# Nanobody mutations against an Oxalobacteraceae AP2 domain-containing protein

The surface covered by this nanobody was a patch of neighbouring loops, edged by a helix, on an AP2 domain-containing protein from Oxalobacteraceae. All structures and binding outcomes here were computed rather than measured.

Target sequence: MPIKYVGCYEIDYTAERLRGCGSWGAYVAIFTQSPNPMHRYNVTSKQRVRADQLFATEAEAQEQAADAAQSLVASRQRKYSTGA

Starting nanobody: DVQLVESGGGLVQPGGSLRLSCAASGRSVDDLIVGWFRQAPGKAREFVVAIMRGQALNDAVSLEGRFTISRDNAKNTVYLQINSLRPEDTAVYYCASIEYGRNIRFTNADSYDYWGQGTLVTVSS

A model of the two together, with the target as the first chain:
């Protein structure tokens, strides 16, 4: 499962074949990095992103998952900054 | 060329039910994404639900559980079952189709290549 780090977040992103064949969906799960490298906290359970879209290839769905995850993290960083 | 003909619209009372049909010709509905849109007077055309090979796509409008999409391959027809009808469901309902296998935003009417002429649903107050 591909992993991307954005700020203090660890992002697991993937493409999964949708039932019926021929198309792919984009999925993400988000965790916080903790001071203890052996531990991370789940922020968002695995969920479909860009759910109004169908992708022709695994690679394209995976790229869209990574892009959508970056937008979600940016939104959380704004909330975290204003709430701190 | 794909041709789509909607039917089943009419006047119903609030709380009633209707089943709309979208009869396709030229292509099998199994090879298409078939979507339902609606347009109320004075409003933009709005996505309702779509189906791909028996899987409903994007249930946002049906979050209340009132809209169900299905198909009958033997009749090459897609159905929209509408339950618990409300006055705000009054609209012209359109079916539309696209061939899948490319990147598609199926909630966007501009993605759809073929359109029916629409069927009017009126829910009396």
């Amino acid at each position: 499962m591909p992993i991307k780090y954005v700020g203090c977040y660890e992002i697991d992103y993937t493409a999964e074949r949708l039932r019926g064949c021929g198309s792919w969906g984009a999925y993400v799960a988000i965790f916080t990095q903790s001071p203890n490298p052996m531990h991370r906290y789940n922020v968002t359970s695995k969920q479909r992103v860009r759910a109004d879209q169908l992708f022709a290839t695994e690679a394209e769905a995976q790229e869209q998952a990574a892009d959508a995850a970056q937008s979600l993290v940016a939104s959380r960083q704004r909330k975290y900054s204003t709430g701190a | 060329d794909v041709q789509l003909v909607e039917s089943g619209g009419g006047l119903v009372q609030p709380g009633g039910s209707l089943r709309l049909s979208c009869a396709a010709s030229g292509r099998s509905v199994d090879d298409l994404i078939v979507g339902w849109f609606r347009q109320a007077p004075g409003k933009a055309r709005e996505f309702v639900v779509a189906i791909m090979r028996g899987q409903a796509l994007n249930d946002a409008v049906s979050l209340e559980g009132r809209f169900t999409i299905s198909r009958d391959n033997a009749k090459n027809t897609v159905y929209l079952q509408i339950n618990s009808l409300r006055p705000e469901d009054t609209a012209v309902y359109y079916c539309a189709s696209i061939e899948y296998g490319r990147n598609i935003r199926f909630t966007n009417a501009d993605s759809y290549d073929y359109w029916g002429q629409g069927t009017l649903v009126t829910v009396s107050s």

Numbering is sequential along each chain. At the start, the binder's CDR3 lay along target Ala51 to Ala56 and reached Glu60 in the helix, while CDR2 touched target Gly20 and Leu54. Each round was compared with the reference, the best design up to that point.

## Round 1: M52W, N58L, R102K, R105K

The combination of M52W, N58L, R102K and R105K gave a binder predicted to be looser than the reference. Binder Met52 had rested on target Leu54, and Arg105 had formed a salt bridge with target Asp52; Asn58 and Arg102 had made little or no contact. The variant had no reliable pose, so crowding by tryptophan or lysine's shorter reach were only possible causes.

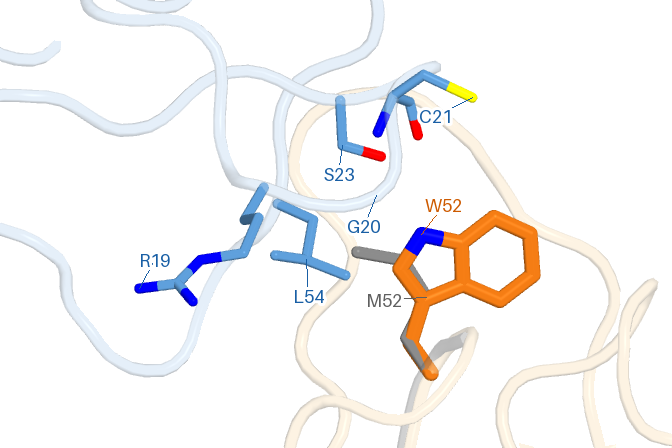
M52W overlaid on the earlier pose near target Cys21 and Leu54, with the old side chain gray, the new one orange and target residues blue. Throughout, dashed lines are the polar contacts of just the one model drawn; the discussion ignores those that don't recur across predictions.

## Round 2: I33M, G101W, I104L, R105A

The binder carrying I33M, G101W, I104L and R105A was predicted to underperform the reference. Ile33 in CDR1 and Gly101 in CDR3 had only grazed the target, while Ile104 had paired its backbone with target Leu54. Alanine could not keep Arg105's salt bridge, but with no dependable pose, no single mutation could be blamed.

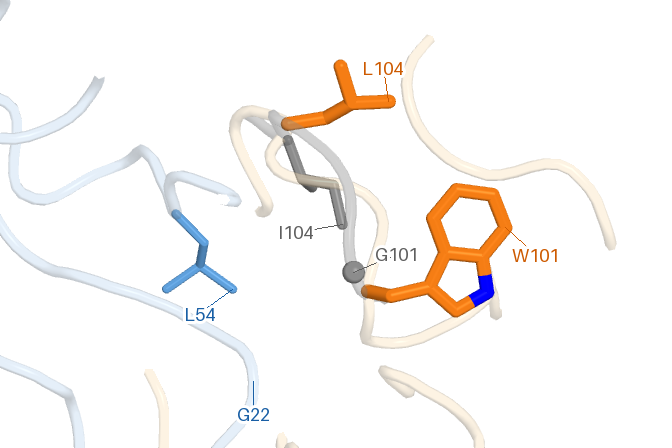
G101W and I104L overlaid on the earlier pose near target Gly22 and Leu54.

## Round 3: R102E

R102E was assessed alone, and the verdict was a predicted loss. Binder Arg102 had only brushed target Leu54 and Ala56, and the variant could not be placed with confidence. The new negative charge may have been unwelcome near acidic target Asp52 and Glu60.

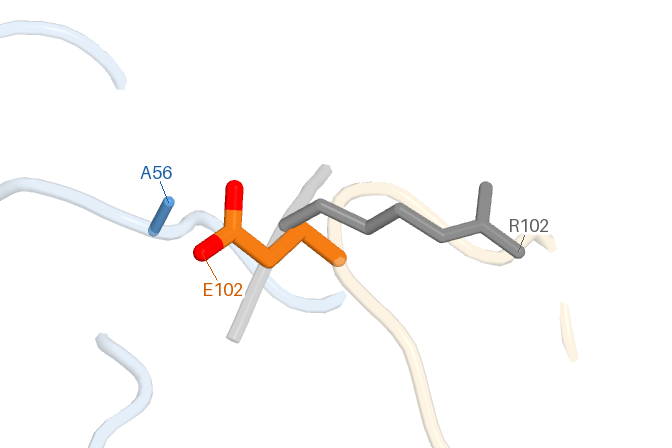
R102E beside target Ala56.

## Round 4: R53L, L57V, I104D, T107Y

With R53L, L57V, I104D and T107Y, modelled binding was looser than the reference's. Binder Arg53 had lain against target Gly20, Leu57 had grazed Leu54, and Thr107 had touched Asp52. No clear pose emerged. Aspartate at binder 104, beside hydrophobic target Leu54, was one plausible liability.

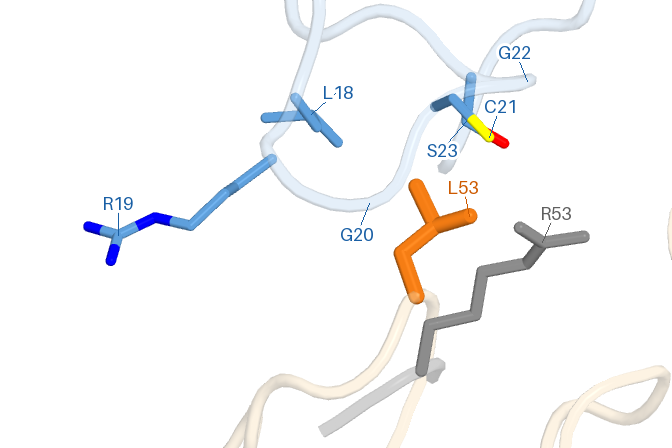
R53L overlaid on the earlier pose beside target Leu18 to Ser23.

## Round 5: R53M

The binder carrying R53M roughly matched the reference in predicted binding and was not kept. Methionine preserved a long, flexible side chain where Arg53 had met target Gly20. The charge therefore seemed dispensable in this design, although the variant's pose was uncertain.

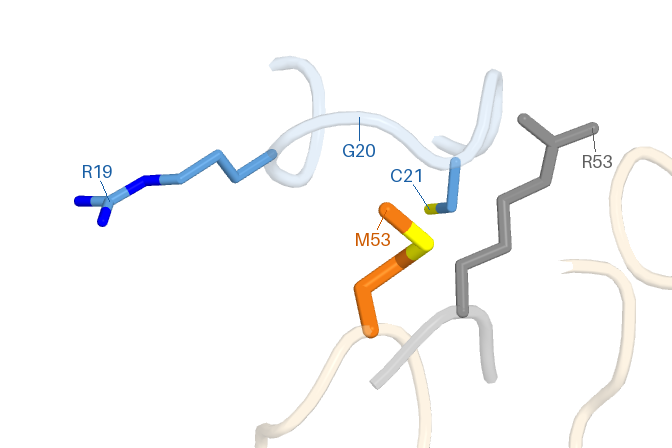
R53M near target Arg19, Gly20 and Cys21.

## Round 6: N103R

For N103R, the computed verdict was a loss. Binder Asn103 had packed against target Phe55 and hydrogen-bonded to Glu60 and the Ala56 backbone. Arginine could in principle pair with Glu60, but no convincing pose was found, and it may have been too long for this spot.

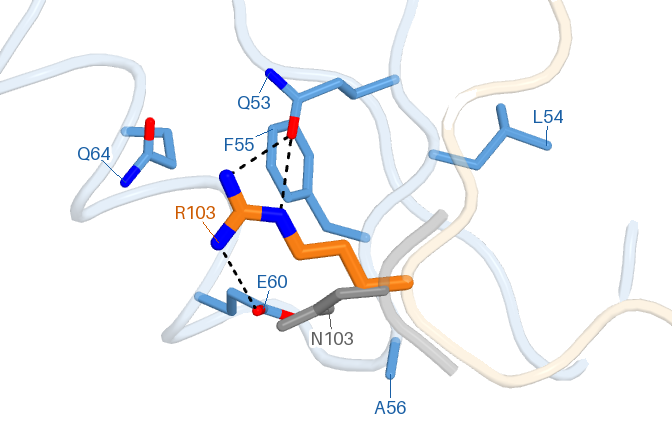
N103R near target Phe55, Ala56 and Glu60.

## Round 7: M52L, G54Y, Q55A, T107L

Together, M52L, G54Y, Q55A and T107L gave a binder predicted to be about as tight as the reference, which stayed in place. Unlike glycine, binder Tyr54 lay along target Leu18 to Gly20, hydrogen-bonding to the Leu18 and Arg19 backbone. The new leucines kept their predecessors' contacts, and Ala55 gave up a faint one.

Binder Tyr100 and Ile104 gained packing on target Leu54, but Arg105 lost its salt bridge and Phe106 its contact with Gln53. These changes may have cancelled out.

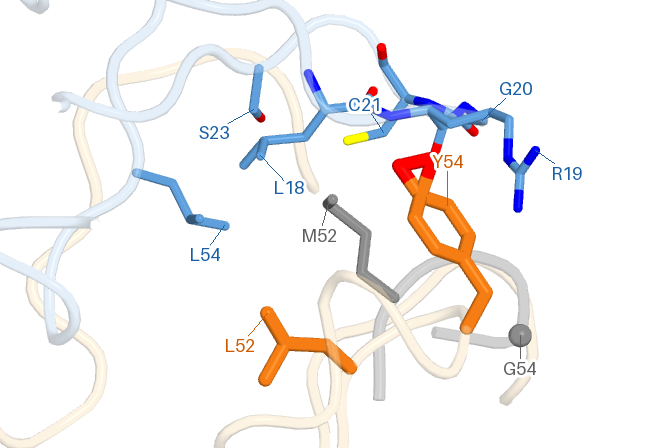
G54Y and M52L near target Leu18 to Cys21 and Leu54.

## Round 8: V29I, G54N, Q55R, N103T

The binder carrying V29I, G54N, Q55R and N103T was predicted to outperform the reference and replaced it. In CDR2, Asn54 made a new backbone-to-backbone hydrogen bond with target Gly20. Where Gln55 had made only glancing contact, Arg55 packed on target Leu18 and hydrogen-bonded to the Arg19 backbone, despite the like charge of target Arg48 nearby.

Binder Thr103 kept asparagine's hydrogen bonds and added packing on Glu60, while position 29 stayed off the interface. A firmer CDR2 grip probably helped, though the mutations shared the credit.

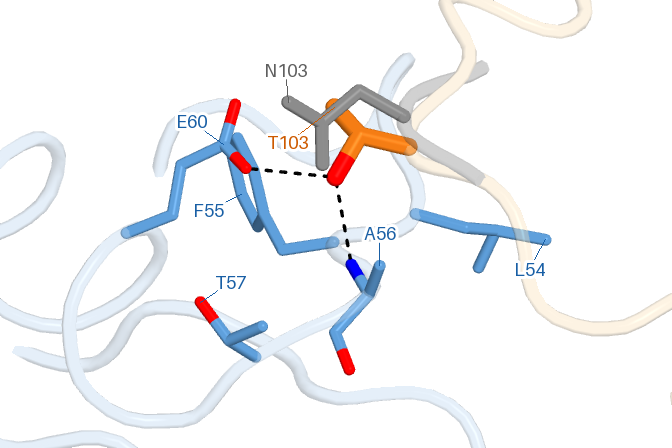
N103T near target Phe55, Ala56 and Glu60.

## Round 9: D59N, I104R, R105K, F106L

D59N, I104R, R105K and F106L were assessed together, and the verdict was a large predicted loss. Binder Asp59 had no lasting contact, but Ile104, Arg105 and Phe106 had held target Ala51 to Leu54 through backbone pairing, packing and the salt bridge. Changing them all probably disrupted that fit, and no reliable pose remained.

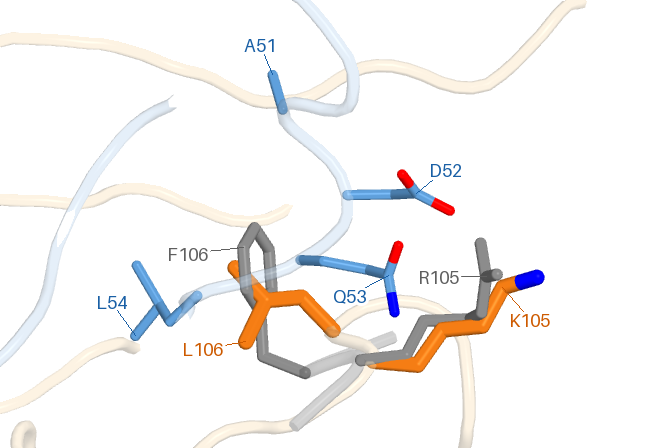
F106L and R105K beside target Ala51 to Leu54.

## Round 10: F106V

F106V alone gave a binder predicted to be looser than the reference. Binder Phe106 had spread across target Ala51 to Leu54, its backbone bonded to that of Asp52. The variant's placement was uncertain, but valine probably covered too little of this stretch to replace the ring.

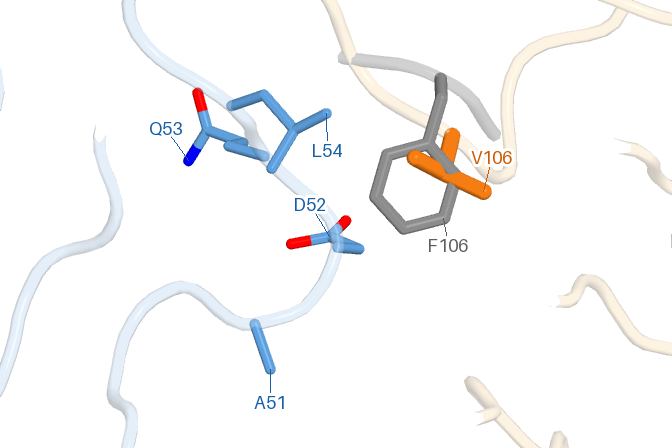
F106V beside target Ala51 to Leu54.

## Round 11: I33L

The binder carrying I33L outperformed the reference in modelled binding and took its place. In the reference, binder Ile33 had packed against target Leu54, whereas leucine only skimmed it. The contacts did not explain the gain.

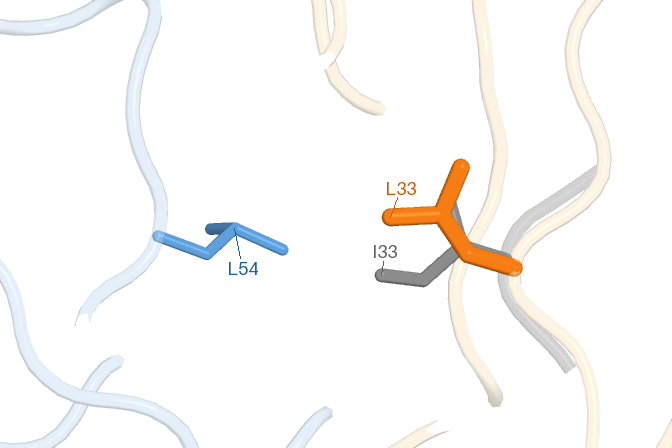
I33L beside target Leu54.

## Round 12: R55A

The verdict on R55A was a predicted loss. Alanine kept binder Arg55's contact with target Cys21 but lost the packing on Leu18 and the hydrogen bond to the Arg19 backbone. Those interactions apparently outweighed any repulsion from target Arg48.

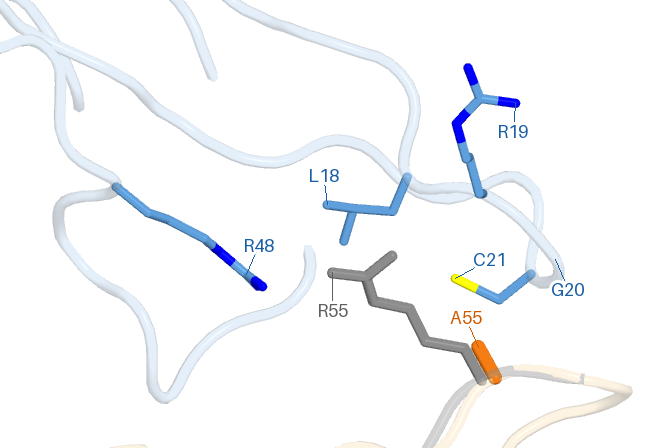
R55A near target Leu18, Arg19, Cys21 and Arg48.

## Round 13: Y100S

Y100S gave a binder predicted to be tighter than the reference, and it was carried forward. Binder Tyr100 had just reached target Cys21, and serine made no consistent contact. Removing the ring may have let CDR3 settle, but no new contact accounted for the result.

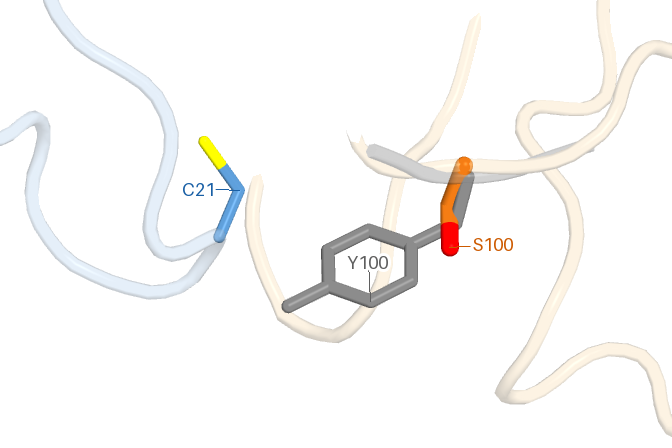
Y100S near target Cys21.

## Round 14: R105S

The binder carrying R105S fell short of the reference in predicted binding. Binder Arg105 had packed along target Asp52 and Gln53 and formed the salt bridge, whereas short, neutral serine hardly reached either residue. Binder Ile104 also lost its packing on Leu54, suggesting that the arginine steadied its neighbour.

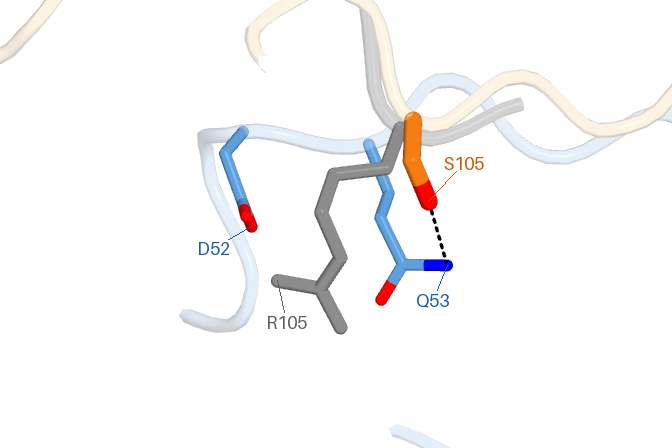
R105S beside target Asp52 and Gln53.

## Round 15: L33F, M52L, L57F, R105N

For L33F, M52L, L57F and R105N, the computed verdict was a large loss. The pose shifted: binder Phe33 pressed on target Leu54, while Phe57 only brushed the residue that Leu57 had packed against. Leu52 kept methionine's contact with target Cys21, and Asn105 reduced the Asp52 salt bridge to a hydrogen bond. Added bulk and lost charge may both have contributed.

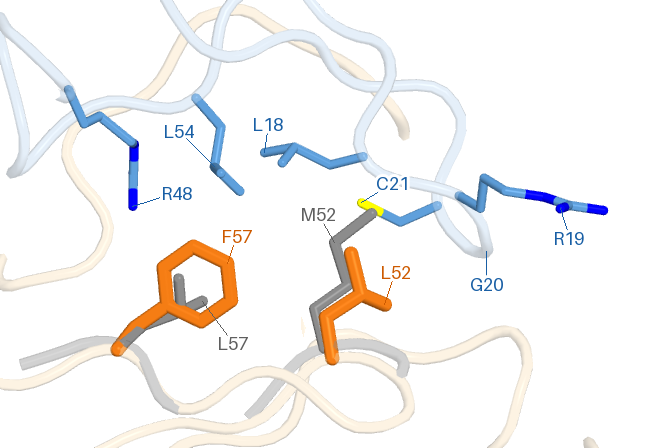
M52L and L57F near target Leu18, Cys21 and Leu54, with the old binder overlaid on the new pose.

## Round 16: L33R

L33R gave a binder predicted to be far looser than the reference. Unlike leucine, binder Arg33 packed on target Leu54 and hydrogen-bonded to Ser23, while Arg53 took over Asn54's packing on target Gly20. The added contacts did not account for the loss; burying a charge beside Leu54 may have been costly.

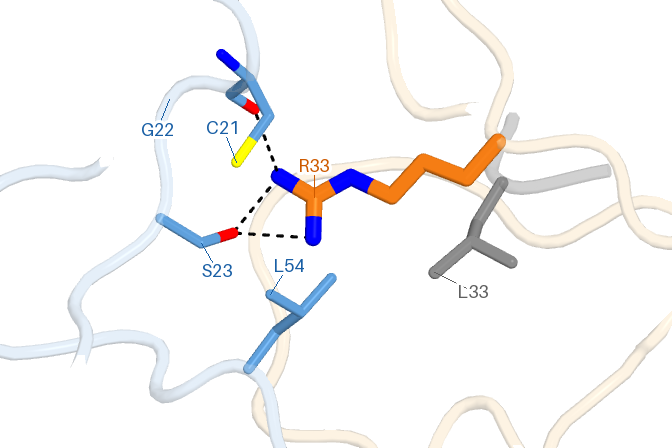
L33R near target Ser23 and Leu54.

## Round 17: T103I

The binder carrying T103I was predicted to underperform the reference. Isoleucine packed on target Gln53, Phe55 and Glu60 but, lacking a hydroxyl, lost threonine's hydrogen bonds. Binder Arg102 picked up bonds to Ala56 and Glu60, yet Arg105 lost its hold on Asp52 and Ile104 its packing on Leu54. Threonine's bonds probably helped align the whole loop.

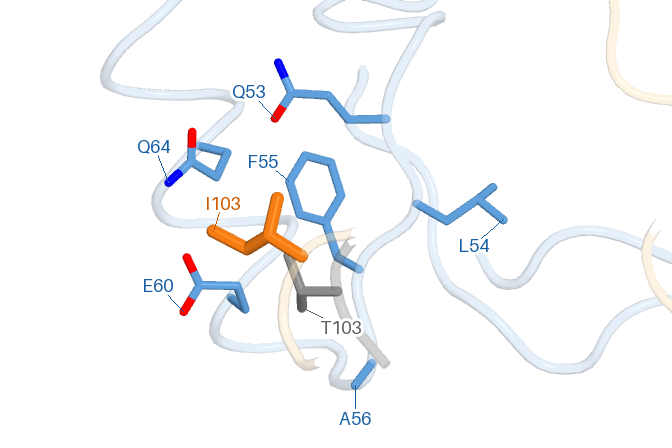
T103I near target Gln53, Phe55, Ala56 and Glu60.

## Round 18: R53L, R55Y, T103D, F106H

R53L, R55Y, T103D and F106H drew a verdict of a large predicted loss, with no trustworthy pose. Binder Arg53 and Arg55 had hydrogen-bonded to the backbone of target Cys21 and Arg19, respectively. Aspartate at binder 103 would face the like charge of Glu60, and histidine is more polar than Phe106. Any of these changes could have mattered.

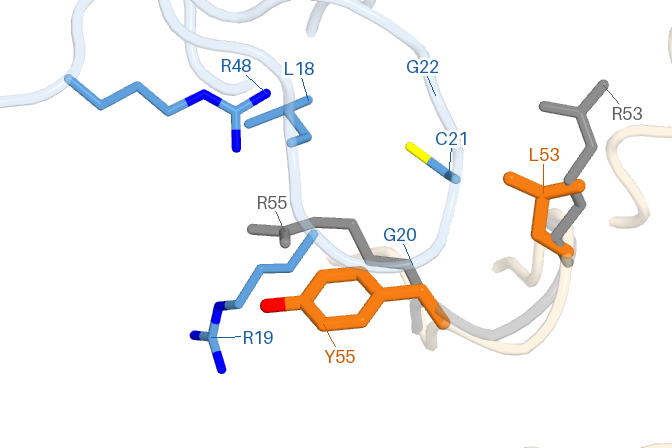
R55Y and R53L overlaid on the earlier pose near target Leu18 to Gly22 and Arg48.

## The final design and what the target favored

The best design came from round 13 and carried V29I, I33L, G54N, Q55R, Y100S and N103T. It was predicted to bind far better than the start, with moderate confidence in its interface.

Final nanobody: DVQLVESGGGLVQPGGSLRLSCAASGRSIDDLLVGWFRQAPGKAREFVVAIMRNRALNDAVSLEGRFTISRDNAKNTVYLQINSLRPEDTAVYYCASIESGRTIRFTNADSYDYWGQGTLVTVSS

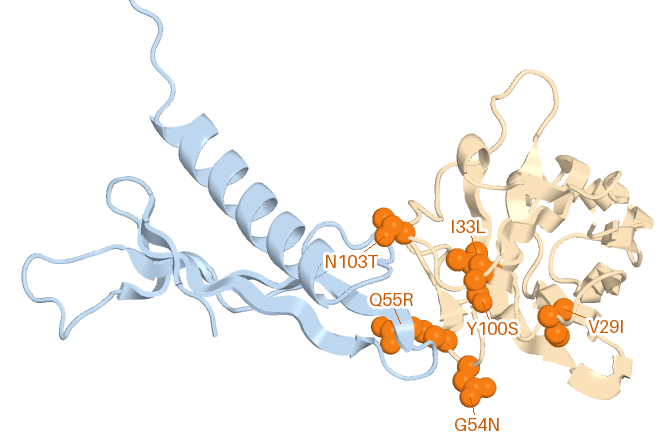
The final complex, with the target pale blue, the binder pale orange and side chains that differ from the start as orange spheres.

The predictions favored a CDR3 paired backbone to backbone with target Asp52 and Leu54. At binder 103 they preferred a small, neutral hydrogen-bond donor for Ala56 and Glu60, at 105 an arginine for Asp52, and at 106 a broad hydrophobic ring. Ile104 packed on Leu54, though it was never varied alone.

In CDR2, binder positions 52 to 55 held the target's Leu18 to Cys21 segment, with a long, hydrogen-bonding arginine preferred over alanine at 55. At the margins, leucine at 33 and a small serine at 100 were favored despite making less contact.

The predictions argued against arginine at binder 33, glutamate at 102, arginine or isoleucine at 103, and small side chains at 55, 105 or 106. Extra contacts tended not to pay when existing hydrogen bonds or the Asp52 salt bridge were lost.